# Designing a minibinder against a DNA-binding protein from Alphaproteobacteria

Target sequence: MCQIFAGQDPDRYESHTRRLRLNGQSTSIRLENSFWEIIDELAEKEGVSSPVFISTLHSEVLELRGEVPNFTSLLRCACLIHMDQSGAPSAKPVTAFGSERIHL

Starting binder sequence: SNRTPEEDAAYTAEMIARLRAVIELAQQGRLEEAAKANIRLEIDVVMNGSKATVEAIAEFLEEEEALLTPDQLFFKKMLKNMIEDMN

Computed backbone of the complex, before any changes:
Amino acid sequence: MCQIFAGQDPDRYESHTRRLRLNGQSTSIRLENSFWEIIDELAEKEGVSSPVFISTLHSEVLELRGEVPNFTSLLRCACLIHMDQSGAPSAKPVTAFGSERIHL
Amino acid sequence: SNRTPEEDAAYTAEMIARLRAVIELAQQGRLEEAAKANIRLEIDVVMNGSKATVEAIAEFLEEEEALLTPDQLFFKKMLKNMIEDMN
């Protein structure tokens, strides 16, 4: 189980901003600490840094859609989908970070 | 979103009705069902909720605070952060 929700840490509700370079643009993303921890976990599982993980996702969406509206919301949804799939390990569909996920 | 004001109000009402159903599941002790329903509601609202929808749901959660699970308290805080980002 991910530690993010286990201890009911009040700091997980707070947000902080990370500055990233996405498609050549300096971009600031403000997310809840709980979601940053999920992103860091996902990047670790993929064997990449969190900035690389995020920029790769951004590039994939840009390539498929030609634009990336509401990228912060997309990140929140990716975290929530991960949480939903992690909470029920049996028989879940494989819908995580595939291209079909961005067509919700 | 591209919804009309009437469609947006209907969407908001549907989301609040789902949230009441989540609260009822939790009150019945059906905590796993409530948690799953809550996450899926959160996904819907994050993807599809207008500013007005997010504000209405955050206000509803504030009014019902005594009945909320920890997951729903997080939902309320996330919505408040989203509102701040929209301002």

All structures described here, and all gains and losses in binding, are computed rather than measured.

## Helix 4 and the target surface around E32

Design 1 makes the replacements P70->K and F74->N in binder helix 4. P70 only grazes target Y13, while F74 rests against target Y13, E32, S34 and F35. Relative to the starting sequence, our initial reference, predicted affinity decreases sharply, and no reliable bound arrangement emerges. A small amide probably cannot fill the aromatic ring's place, although the lysine may share the blame.

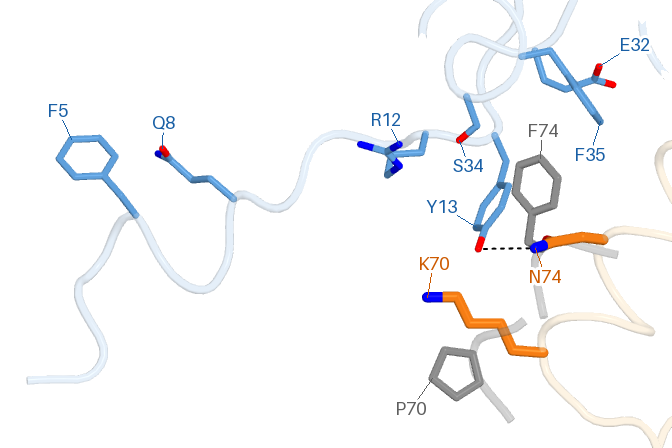
Binder F74->N and P70->K near target Y13, E32, S34 and F35, with old side chains gray, new ones orange and target residues blue. In every panel, a dashed line is a polar contact in that particular model; the text goes by what most predictions agree on, which may be fewer bonds.

Design 2 combines E42->D in helix 2 with N81->Q. Binder E42 lies against target L80, and N81 hydrogen bonds to target S15 and E32. The design scores far below the reference, and its placement is uncertain. Both replacements preserve chemistry but alter length, suggesting that reach matters at one or both positions.

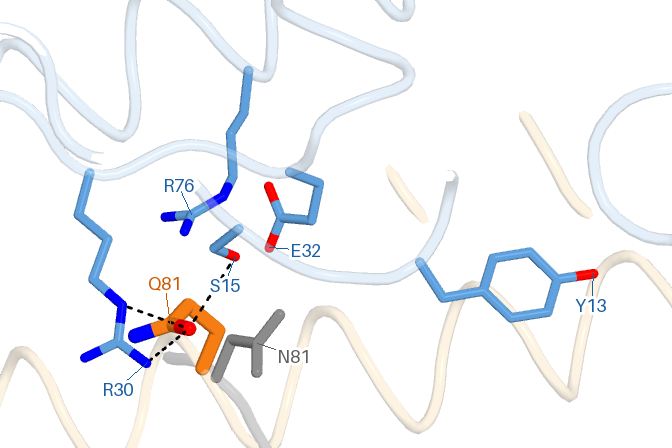
Binder N81->Q near target S15, R30 and E32.

## Helix 2 and the target surface around L80

Design 3 introduces I39->D and E42->W. Binder I39 contacts target M83 and D84, next to the contact between E42 and target L80. Predicted binding is much worse, with no dependable model of the complex. Aspartate would put negative charge beside target D84, and tryptophan may be too bulky.

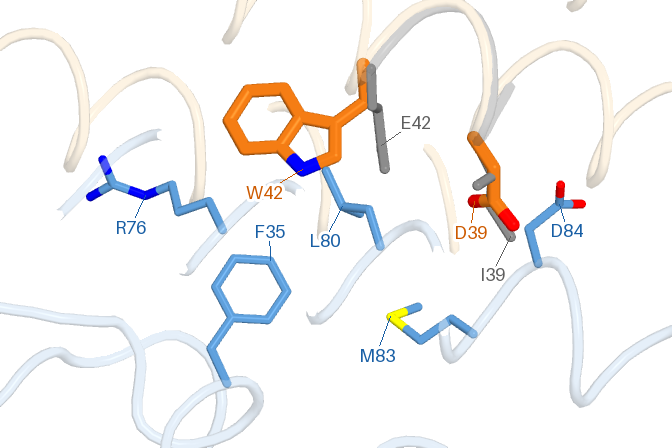
Binder I39->D and E42->W near target L80, M83 and D84.

In design 4, I39->V shortens the side chain facing target M83 and D84, and I43->D replaces the one covering target L80 and I81. This pair is far inferior by the score and leaves the binder's position unresolved. The cost of burying a carboxylate against hydrophobic residues is the likelier cause, but valine is not tested alone.

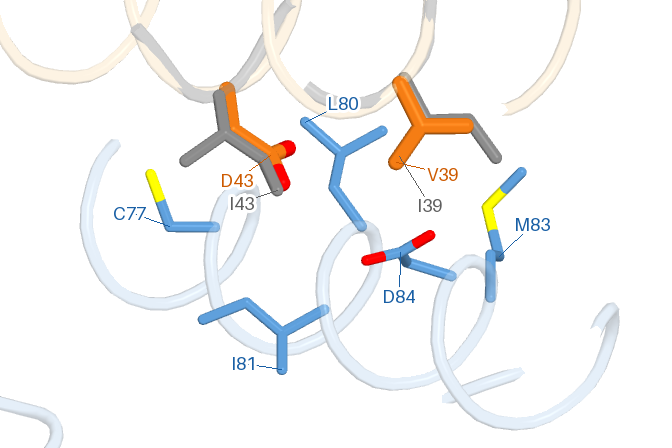
Binder I43->D and I39->V near target L80, I81, M83 and D84.

## The end of helix 4 and its neighbors

Design 5 carries M78->N, M82->E and E84->Q. Binder M78 touches target E32, F35 and R76, M82 touches R76, and E84 forms a salt bridge with target R30. The replacements are predicted to impair binding severely, and no convincing complex forms. Losing two nonpolar side chains and a charge pair plausibly outweighs any attraction between the new glutamate and R76.

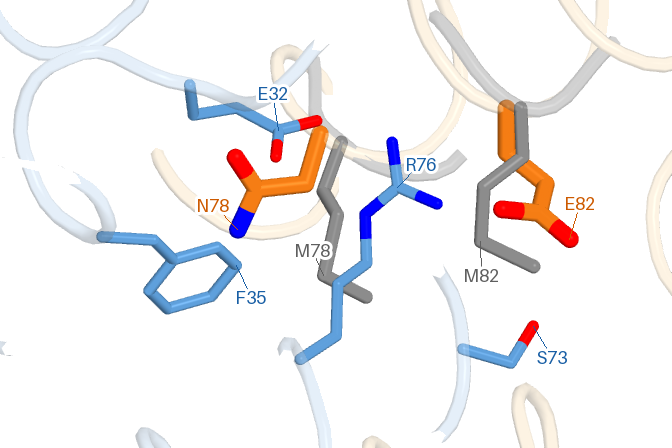
Binder M78->N and M82->E near target E32, F35 and R76.

Design 6 tries K36->I, P70->I and N81->H. Binder K36, in helix 2, has no persistent target contact, P70 brushes target Y13, and N81 bonds to target S15 and E32. The result falls far below the reference in score, without a settled binding mode. Histidine may not reproduce asparagine's hydrogen bonds, though either isoleucine could also contribute.

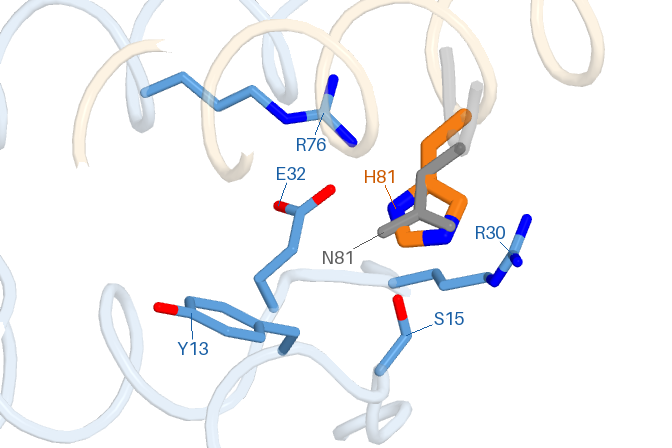
Binder N81->H near target S15, R30 and E32.

## Contacts along both sides of the interface

Design 7 pairs E24->R with M47->Q. Binder E24, in helix 1, makes no lasting contact with the target, whereas M47, in helix 2, leans on target C77. Predicted affinity increases, and the design becomes the reference, with both replacements retained. Q47 still meets C77 and R24 remains out of contact, so these positions offer no clear explanation. Binder K36 now engages target D84 in the model.

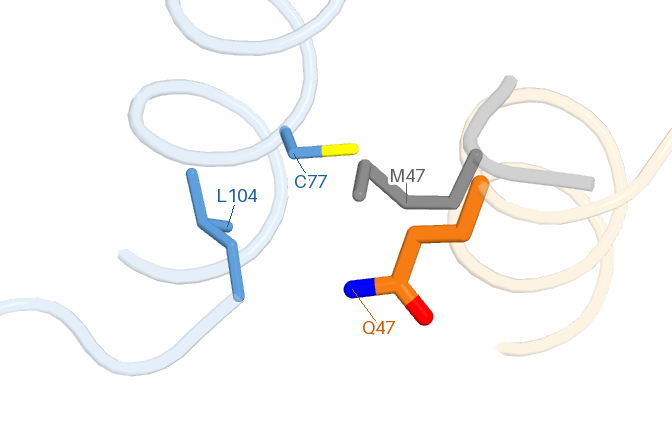
Binder M47->Q near target C77 and L104.

Design 8 makes K36->G, E84->T and D85->I. Binder K36 forms a salt bridge with target D84 and a hydrogen bond to its backbone. Binder E84 pairs with target R30, and D85 with both R30 and R76. The design is predicted to bind far worse, and cannot be placed with confidence. None of the new residues can form these salt bridges, and glycine may also weaken helix 2.

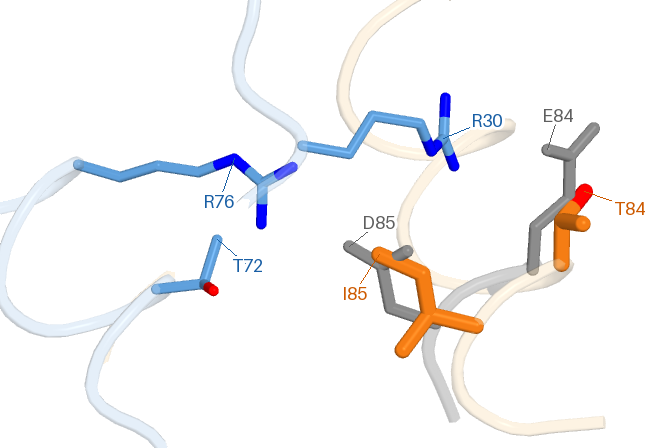
Binder D85->I and E84->T near target R30, T72 and R76.

Design 9 replaces the binder's contact with target C77 through Q47->T, and its hydrogen bonding to target S15 and E32 through N81->F. Predicted affinity drops steeply, and the bound geometry is undetermined. Phenylalanine cannot supply those bonds. Together with the glutamine and histidine designs, this suggests a preference for asparagine, although each includes other replacements.

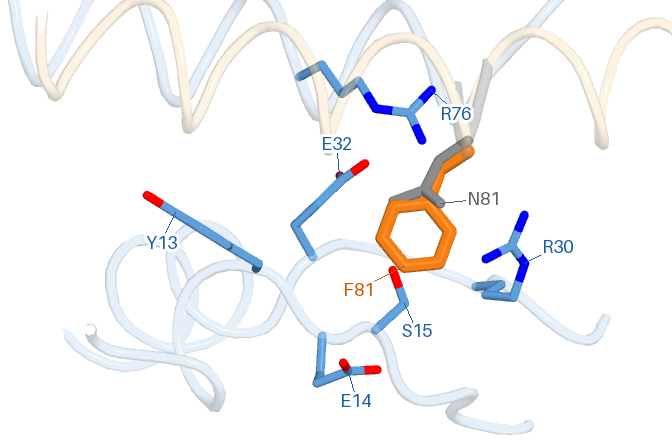
Binder N81->F near target S15, R30 and E32.

Design 10 contains L73->P, E84->D and D85->N, all in helix 4. Binder L73 has no regular target partner, E84 pairs with target R30, and D85 with R30 and R76. It scores far below the reference and yields no trustworthy complex. Shortening one acid and neutralizing the other may weaken the salt bridges, but proline could independently disrupt the helix.

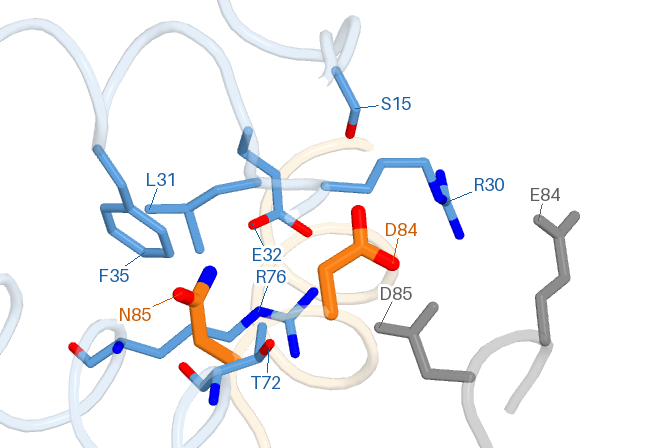
Binder D85->N and E84->D near target R30 and R76.

Design 11 applies I39->L opposite target M83 and D84, and I43->E opposite target L80 and I81. Modelled binding is greatly impaired, with no clear docking position. As in design 4, a conservative replacement at 39 accompanies an acid at 43, strengthening the inference that this hydrophobic patch tolerates charge poorly.

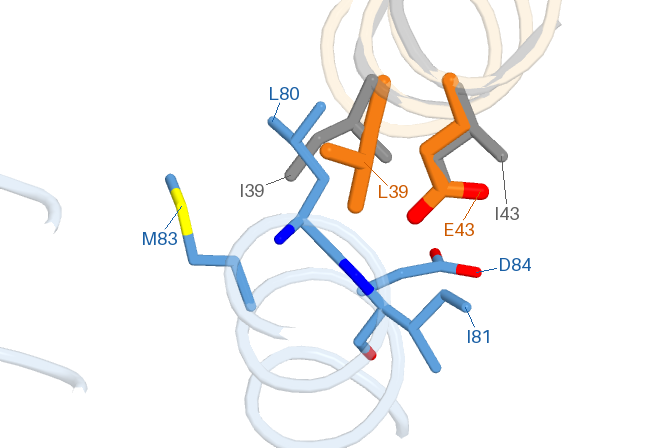
Binder I39->L and I43->E near target L80, I81, M83 and D84.

Design 12 introduces two aromatic residues, E42->F and E84->W, where the binder's glutamates contact target L80 and pair with target R30, respectively. The design is inferior by the score. F42 touches target F5 as well as L80, binder I39 gains contacts with target I4 and L80, and P70 reaches target Q3. W84, however, only skims R30, and the lost salt bridge may cost more than the added packing returns.

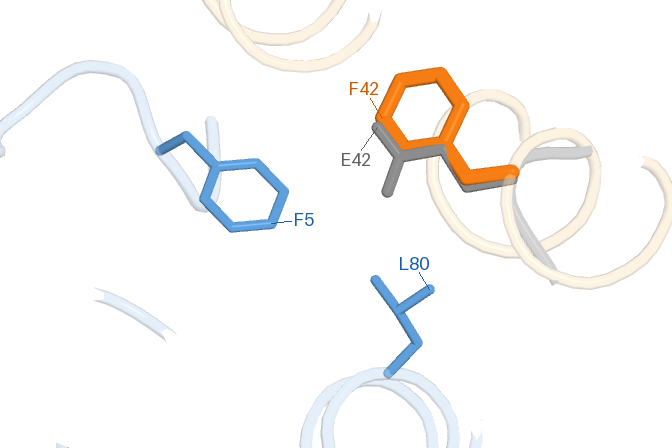
Binder E42->F near target F5 and L80.

Design 13 combines L73->I and M82->K. In the reference, binder L73 makes no consistent target contact, and M82 only lightly meets target R76. Predicted affinity decreases greatly, and the model finds no secure placement. Such sparse contacts explain little, but lysine may repel R76, or the replacements may disturb the binder's own packing.

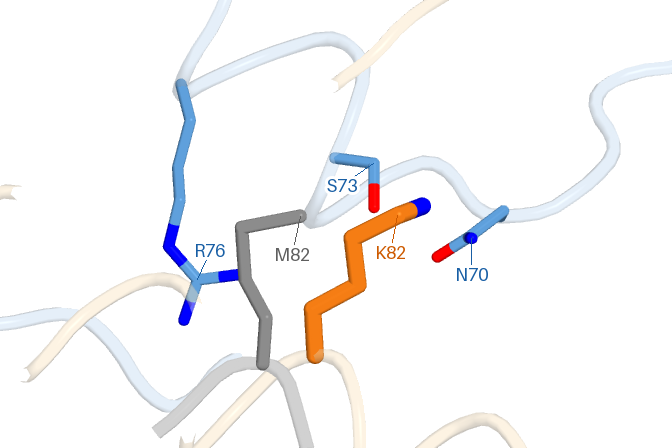
Binder M82->K near target N70, S73 and R76.

## The edges of the binding surface

Design 14 makes K36->R and K80->E. Binder K36 bonds to the side chain and backbone of target D84, while K80, in helix 4, has no stable target contact. The pair is predicted to improve binding and is carried forward as the new reference. R36 lies against target P89, binder I39 gains a contact with target L80, and E80 remains unengaged. Arginine's reach or the change in surface charge may help, but the two cannot be separated.

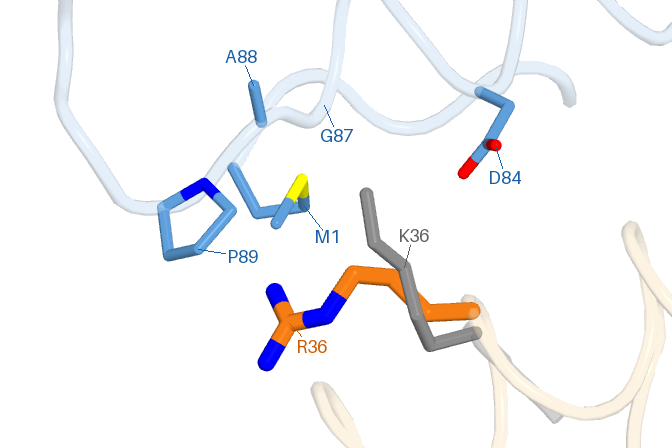
Binder K36->R near target D84, A88 and P89.

Design 15 carries R36->K, F74->P and D85->S. Binder R36 touches target P89, F74 contacts target Y13, E32, S34 and F35, and D85 bridges target R30 and R76. By the score it is far inferior, and no credible bound structure results. Since earlier references accommodate K36, the likelier causes are the lost aromatic ring, a proline within the helix and the missing salt bridges.

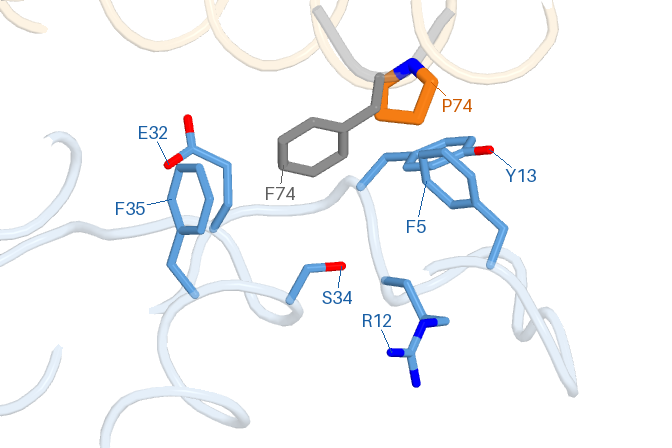
Binder F74->P near target Y13, E32, S34 and F35.

Design 16 makes A35->L, E42->M and V46->T in helix 2. Binder A35 has no sustained target contact, E42 lies against target L80, and V46 against target S73 and C77. The design is predicted to bind better, and all three replacements are kept. L35 reaches target C2 and F5, while M42 and T46 retain their predecessors' partners. Leucine adds nonpolar contact, methionine plausibly suits L80 better than an acid, and threonine preserves valine's shape, but their individual contributions are unknown.

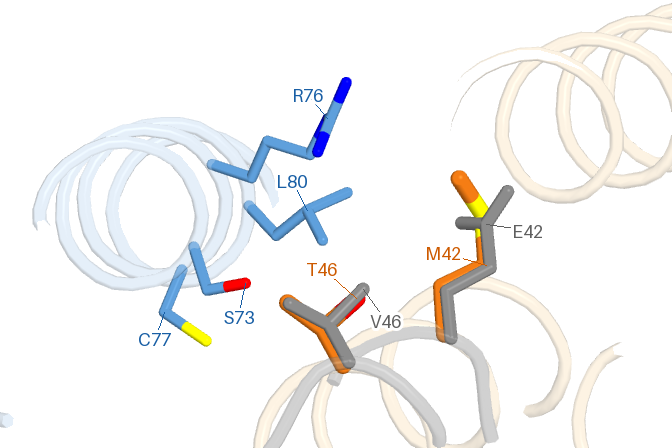
Binder V46->T and E42->M near target S73, C77 and L80.

## What the target favors

Design 16 is the best overall, scoring far above the start with a confidently modelled interface. It carries E24->R, A35->L, K36->R, E42->M, V46->T, M47->Q and K80->E. In this complex, binder R36 and R40 both form salt bridges with target D84, and I39, P70, D71 and F74 join L35 in contacting target F5.

Final binder sequence: SNRTPEEDAAYTAEMIARLRAVIRLAQQGRLEEALRANIRLMIDVTQNGSKATVEAIAEFLEEEEALLTPDQLFFKKMLENMIEDMN

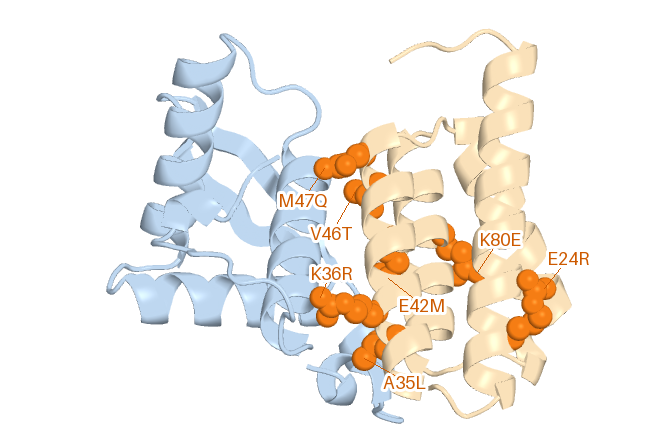
The final complex, with the target pale blue, the binder pale orange and side chains that differ from the start as orange spheres.

Because every design changes several residues, preferences at single positions remain inferences. On binder helix 2, the predictions favor nonpolar L35, I39, M42 and I43 against target F5, L80, I81 and M83, with basic residues at 36 and 40 facing target D84. Polar, uncharged T46 and Q47 are accommodated beside target C77.

On helix 4, they favor aromatic F74 against target Y13 and F35, methionines at 78 and 82 near target R76, and N81 for hydrogen bonds to target S15 and E32. Acidic E84 and D85 complement target R30, with D85 also reaching R76.

The predictions argue against acids at binder positions 39 and 43, charge at 82, larger residues at 81, loss of the acids at 84 and 85, and proline at 73 or 74. The predicted gains all come from designs that preserve I39, I43 and the main contacts of helix 4 while adjusting the surface around them.